Mutating an antibody Fv against a Bacteroidota extradiol dioxygenase

The surface this Fv covers on its target, an extradiol dioxygenase from Bacteroidota, is a patch of beta strands and their connecting loop, flanked by a helix and a loop near the N-terminus. All structures and outcomes here are computed rather than measured, with each change in binding reflecting how a variant's predicted interface is rated.

Target: MATNIPKQYNRIMPYLILKDARDFLRFMERVFDAQEQLIVPGENGGIMHGELRIGDDTVIMFAEASDQFTVMNAGLYIHVEDADTTYEKALQAGAKTVPGQEPSDKDYGRTCGVKDPFGNTWWITAVSQ

Starting Fv: VH: QVQLQESGPGLVKPSETLSLTCTVSGFTHPIYLDHWVRQAPGKGLEWLGVIFNEETKFYNTPFTSRLTISVDTSKNQFSLKLSSVTAADTAVYYCARTETSAMKHWGQGTLVTVSS VL: EIVLTQSPDFQSVTPKEKVTITCRASQSVDDYLHWYQQKPDQSPKLLIKHASKLMSGIPSRFSGSGSGTDFTLTINSLEAEDAATYYCQQTFASPLTFGQGTKLEIK

Co-folded model of the target and the binder:
Amino acid sequence: MATNIPKQYNRIMPYLILKDARDFLRFMERVFDAQEQLIVPGENGGIMHGELRIGDDTVIMFAEASDQFTVMNAGLYIHVEDADTTYEKALQAGAKTVPGQEPSDKDYGRTCGVKDPFGNTWWITAVSQ
Amino acid sequence: QVQLQESGPGLVKPSETLSLTCTVSGFTHPIYLDHWVRQAPGKGLEWLGVIFNEETKFYNTPFTSRLTISVDTSKNQFSLKLSSVTAADTAVYYCARTETSAMKHWGQGTLVTVSS
Amino acid sequence: EIVLTQSPDFQSVTPKEKVTITCRASQSVDDYLHWYQQKPDQSPKLLIKHASKLMSGIPSRFSGSGSGTDFTLTINSLEAEDAATYYCQQTFASPLTFGQGTKLEIK
């Protein structure tokens, strides 16, 4: 029997708890073309629960950090159409290169690593056609 | 075709509890926020509160001590209880559902009159 | 609480004219500003989400613009069926708030 997974969700979904979650939303929209799926707004523009969709098959959940729910970030591997373009967007949005992980060609594709302003690490890969 | 329908008593006595249920049909998307909004006769729209789930809900400030919003996913229903009502609570009550970012789906509204 | 102030409160208009309704927020709501139409004895109907994104099935004579604190709903060439009350709403921060409404009537 197959697991019953809602059509708009994934079997595993990262749930990040971040300072400045509204800025994280903008970062994801700018860098990865994420689309807003759900925002539960809190006071003063905080996000009590947020969901972002990347493409047609990936959801990331997130929320604003608080005294009760402290920061929970992640290391995430993401496939993109163009690693260099995504890398430059990430830097312009405030990410920093992981040392030694500038864009470079590997057997499996072109890859780089960046750390976003929220404490998440992104390994970004474009697989060659 | 998505439908939201409010149900409950249309007349409530002062100091008692106003209780309404919103029943949702035809909605297949598992991701949504449920709201209650009211409109006093001749007045504008007033947001009462929202529920994502029983752990994640928010009420408009004037109502925090009197309002409870609950959900029963097994019945595709969510509900409103407003305690200690007065004539000022007479209004058309709407349930509404946010699909992505705005309240796309609305019930037809039900008039609740608070009167002796 | 974010207060939304609409202008005008009321406007009597002739068909085919252009109508502009404004909504000003007391603090920035980014683009989390939405427009609803409510005809007498009917539920509100979502016209525009996120300031400028026209909902499916809404006539193209409706448009929206703005971000931050100043927003505009425009009806380009008013039709008789557009007589209604129009509300802006912000979903940037709880509590969610509506503007006081703008009533359009046909002359």

Binder residues carry H: or L: for the heavy or light chain, and target residues have no prefix. Numbering runs sequentially along each chain and follows no antibody scheme.

At the start, CDR-H1 lies against P6, Q8 and Y9 and reaches the strand holding L38 and V40, which it shares with CDR-H2. CDR-L1 faces the charged R22, R26 and E36, while CDR-L3 follows the turn from P41 to G45. Each variant is built on the running best, initially this design.

The H:F52Y plus L:F92S variant is predicted to bind far more weakly than the running best. Originally H:F52 rests on L38, V40 and H49, while L:F92 lies against R22 and G45. One mutation adds a hydroxyl beside a largely nonpolar patch and the other removes a ring. Either could hurt, but the variant has no reliable pose to inspect.

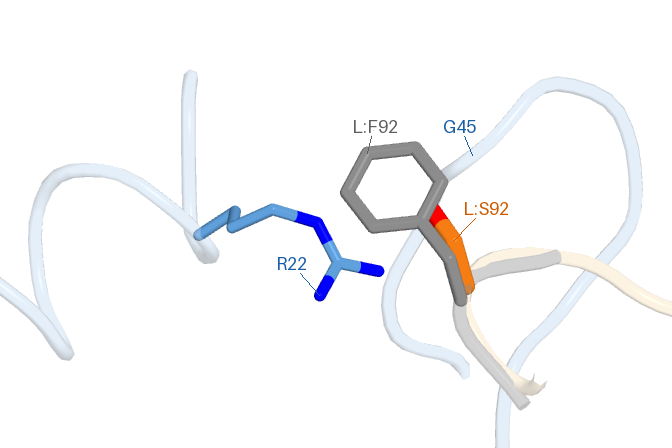
L:F92S beside R22 and G45, with the old side chain gray, the new one orange and target residues blue. Dashes in these pictures mark polar contacts in a single prediction; the description keeps to bonds found in a majority of the models.

If H:H29Q, L:Y32E and L:F92D are made, binding is expected to be much poorer. H:H29 normally touches Q8, and L:Y32 hydrogen bonds to R22 and E36. The mutant cannot be placed with confidence. Trading two aromatics for acids plausibly costs packing and puts like charge near E36, though no single mutation can be blamed.

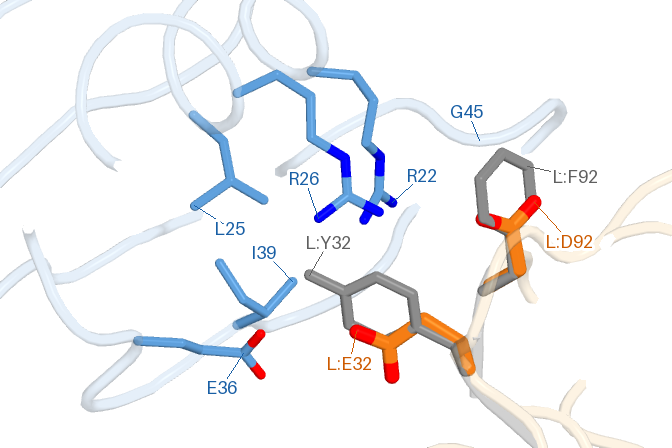
L:Y32E and L:F92D laid onto the earlier pose, near R22, R26, E36 and G45.

The binder bearing L:Y32V and L:F92Y is predicted to engage the target about as tightly as the running best does. Valine gives up the tyrosine's hydrogen bonds and only grazes R22, while L:Y92 keeps the phenylalanine's contacts. A backbone hydrogen bond appears between H:T100 and I39 and may offset the loss. Neither mutation is kept.

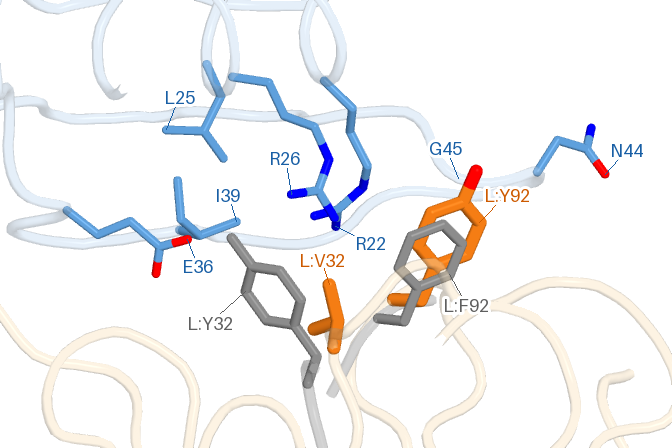
L:Y32V and L:F92Y among R22, E36, I39 and G45.

The H:L33R plus L:A93R variant is expected to show far weaker binding. H:R33 still reaches L38 but loses the leucine's contact with V40. L:R93 leans on E43 and N44, where alanine only brushed the turn, and L:S94 loses its hydrogen bond to the P41 backbone. Charge on the nonpolar strand and bulk at the turn are both reasonable suspects.

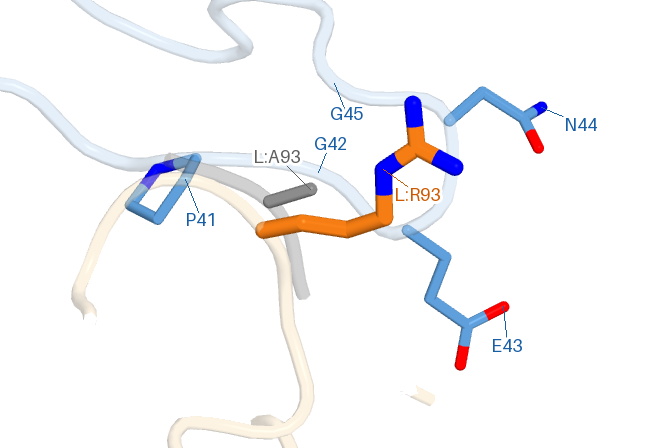
L:A93R at the turn from P41 to G45.

With H:Y32L, H:L33I and H:F58T, binding is predicted to be poorer. Isoleucine preserves the packing on L38 and V40, but H:L32 loses a faint L38 contact and the small H:T58 hardly reaches M48. CDR-H1 also loses contacts with Q8 and Y9. Uncovering M48, a good partner for an aromatic ring, may contribute, despite gains at H49 and I39.

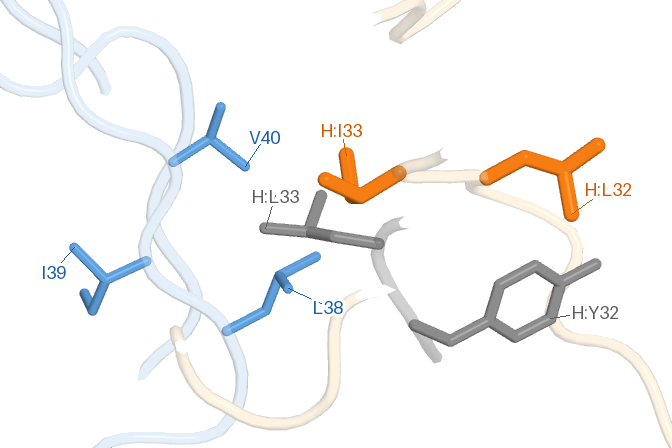
H:Y32L and H:L33I next to L38, I39 and V40.

The binder with L:F92Y alone is modelled to hold the target about as tightly as the running best. Either ring lies against R22 and G45, and the hydrogen bond to R22 comes from the binder's backbone, so the hydroxyl seems to add nothing. Phenylalanine stays.

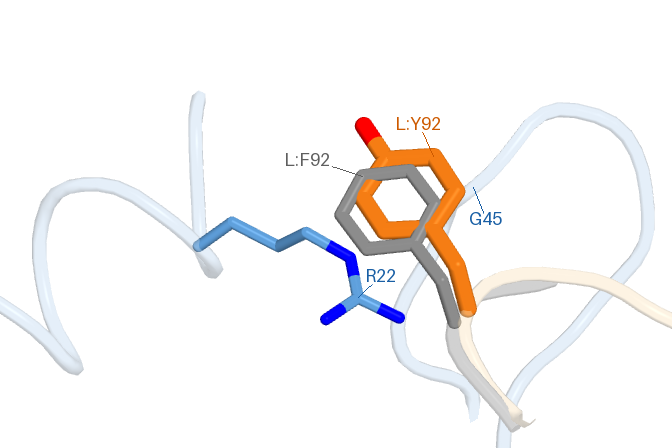
L:F92Y with R22 and G45.

The H:H29L variant is expected to bind on par with the running best. Leucine sits against Q8 just as histidine does, suggesting that this contact needs no imidazole in the current pose. The mutation is not carried forward.

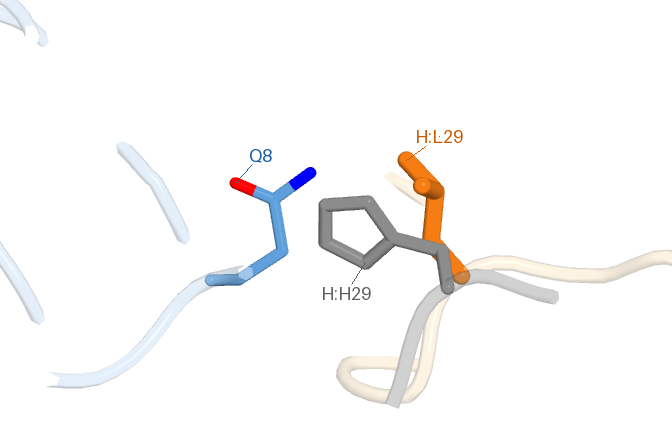
H:H29L beside Q8.

If L:A93D is made, the prediction is poorer binding. Aspartate gains hydrogen bonds to the backbone of N44 and G45, which alanine barely meets. Across the interface, however, H:I31 comes off Q8 and Q37, and H:L33 comes off L38. The new bonds may not repay that lost packing and the cost of desolvating a carboxylate.

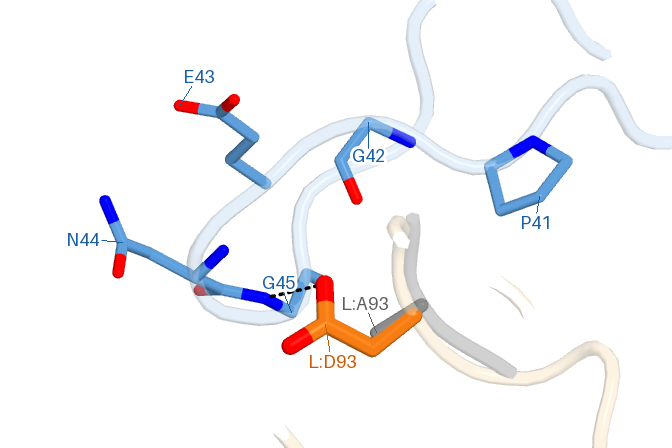
L:A93D near N44, G45 and the rest of the turn.

The binder bearing L:L96F is expected to engage the target less tightly. The ring makes real contact with P41, which leucine only skims, but L:S94 loses its hydrogen bond there and H:I31 leaves Q8 and Q37. Extra bulk may be nudging the Fv out of position.

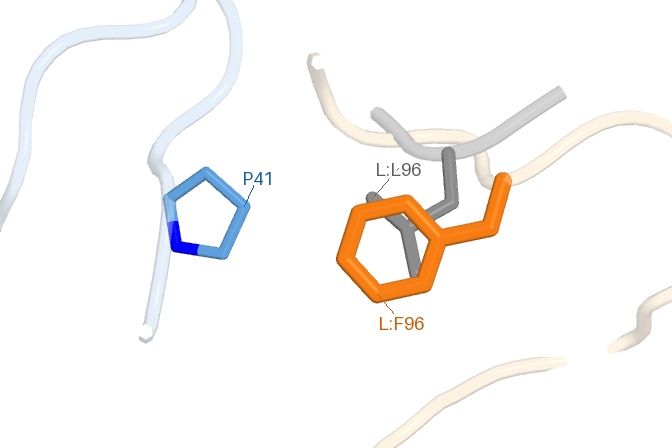
L:L96F against P41.

The variant combining H:F52L, L:H50F and L:S94P is predicted to bind more weakly. H:L52 retains only a trace of contact with V40, while L:F50 settles against E36. L:P94 touches P41 and G42 but loses the serine's hydrogen bonds, as fits a residue with neither a hydroxyl nor a backbone NH. The individual effects cannot be separated.

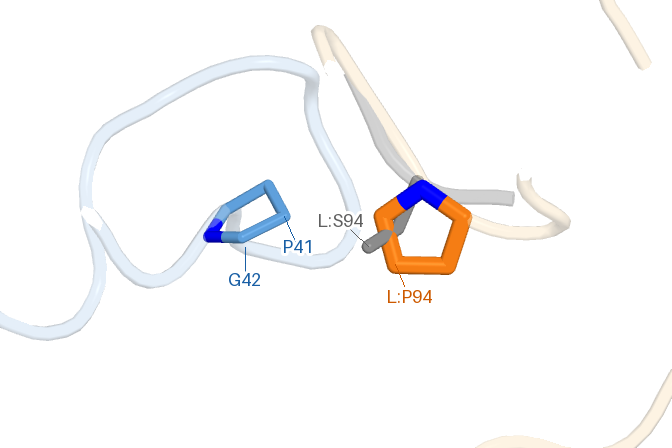
L:S94P beside P41 and G42.

If L:Y32L is made by itself, the modelled binding is much poorer. Leucine cannot reproduce the tyrosine's hydrogen bonds to R22 and E36, and no dependable pose emerges. Yet valine, alongside L:F92Y, loses those bonds too and is tolerated, so the contacts do not fully explain this drop.

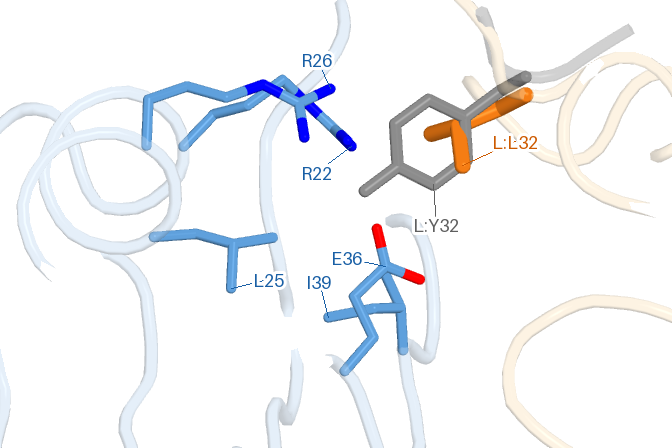
L:Y32L near R22, L25, R26, E36 and I39.

The binder carrying H:P30L, H:F58W and L:F92L is predicted to engage far less tightly. These mutations replace a rigid proline on P6 and Q8, enlarge the ring on M48 and remove the ring on R22. The resulting pose is uncertain. Every variant lacking an aromatic at L:92 fares this way, though always with other mutations present.

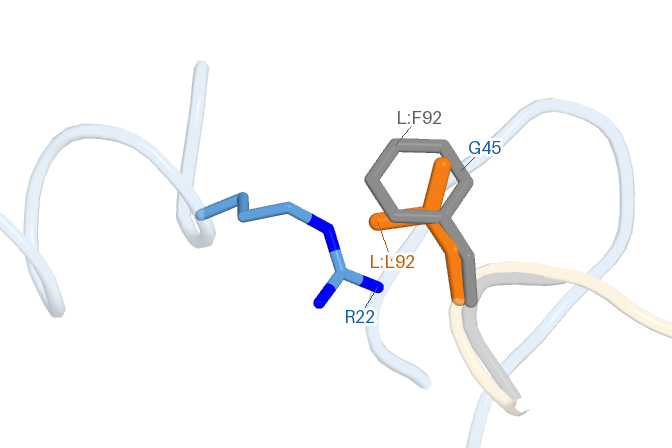
L:F92L near R22 and G45.

The L:S94M variant is expected to show stronger binding than the running best. Methionine gives up the hydrogen bond to P41, keeps the backbone pairing with G42, and stretches across P41, G42 and E43. A long, flexible nonpolar side chain seems to cover this turn better. CDR-H1 also rearranges, trading some packing on Q8 and Q37 for hydrogen bonds from H:T28 to Q8 and H:H29 to E51. This becomes the running best.

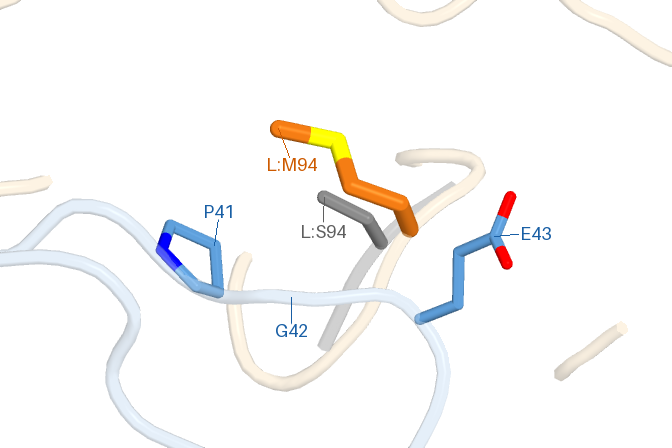
L:S94M along P41, G42 and E43.

If H:F52R and H:T100G are added, binding is predicted to be better. Arginine leaves V40 but stays against H49, hydrogen bonds to it and forms a salt bridge with E51. Glycine only grazes Q37, where threonine packed while pairing with the I39 backbone. CDR-H1 loses its new hydrogen bonds and picks up packing on Q8, Q37 and L38. The salt bridge is a tempting explanation, but glycine's flexibility could matter too. Both are carried forward.

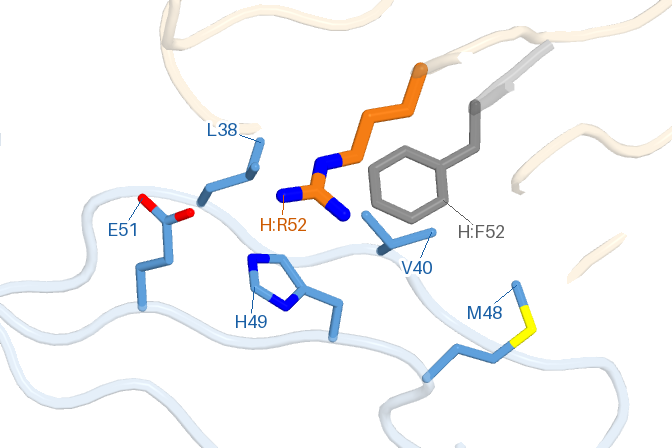
H:F52R among L38, V40, M48, H49 and E51.

The binder bearing H:P30K, H:G100N and L:H50K is computed to engage about as tightly as the running best. H:K30 touches Q8 in place of the proline's P6 and Y9, and H:N100 makes no lasting contact. L:K50 turns a marginal contact with E36 into a salt bridge, while H:S101 loses its hydrogen bond to that same glutamate. Gains and losses appear to cancel, and none of these mutations is kept.

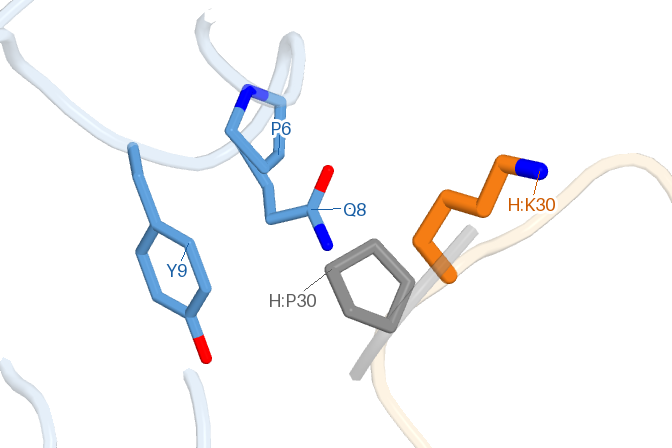
H:P30K beside P6, Q8 and Y9.

The variant with H:Y32T, H:R52F and H:M103V is expected to show stronger binding. The restored phenylalanine lies on V40 and H49, giving up the salt bridge, which is evidently dispensable here. H:T32 just brushes L38, where tyrosine had no steady contact, and neither residue at H:103 holds the target. They may act indirectly through loop shape: H:F27 now meets K7, H:I31 shifts to H49, and H:T98 replaces H:L33 on L38. All three are kept.

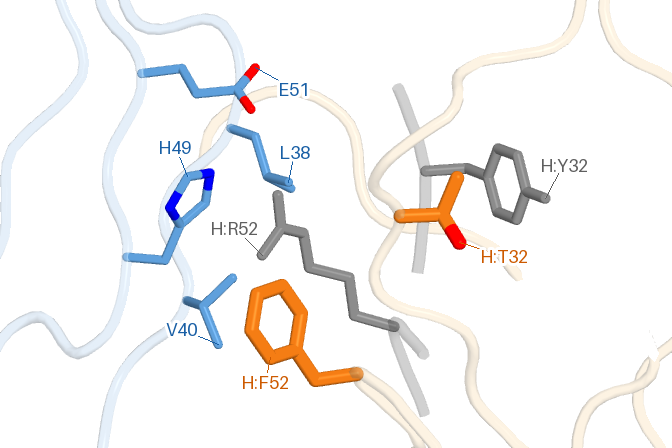
H:R52F and H:Y32T near L38, V40, H49 and E51.

That variant is the best overall, with a confidently modelled interface and far better predicted binding than the start. Its net mutations are H:Y32T, H:T100G, H:M103V and L:S94M.

Final Fv: VH: QVQLQESGPGLVKPSETLSLTCTVSGFTHPITLDHWVRQAPGKGLEWLGVIFNEETKFYNTPFTSRLTISVDTSKNQFSLKLSSVTAADTAVYYCARTEGSAVKHWGQGTLVTVSS VL: EIVLTQSPDFQSVTPKEKVTITCRASQSVDDYLHWYQQKPDQSPKLLIKHASKLMSGIPSRFSGSGSGTDFTLTINSLEAEDAATYYCQQTFAMPLTFGQGTKLEIK

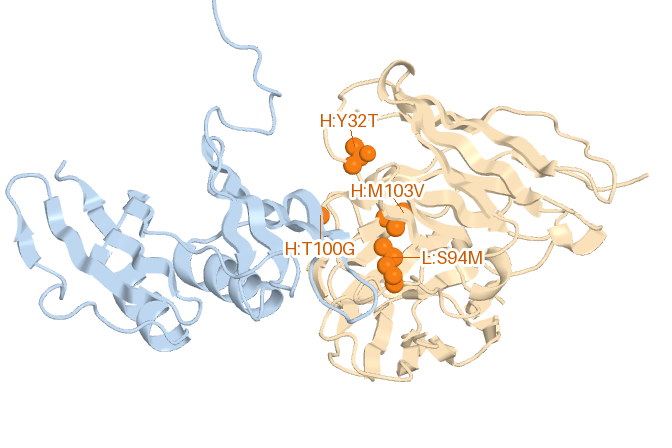
The final complex, with the target pale blue, the binder pale orange and side chains that differ from the start as orange spheres.

For this target, the predictions favor nonpolar cover over the strands: H:L33 on V40, H:F52 on V40 and H49, and H:F58 on M48. Arginine is also workable at H:52, where it reaches E51. H:F27, H:H29 and H:P30 cover the N-terminal loop, and H:G100 ends up pairing with the backbone of Q37 and I39. The smaller residues at H:32, H:100 and H:103 are supported only in combination.

On the light chain, the predictions favor methionine at L:94, the one gain isolated to a single mutation, and phenylalanine or tyrosine at L:92. The charged flank takes polar partners, with L:Y32 on R22, L:D30 on R26, and L:H50 joining H:S101 on E36. The predictions argue against leucine at L:32, aspartate at L:93 and phenylalanine at L:96 and, less certainly, against arginine at H:33 or L:93 and removing the rings at H:58 or L:92.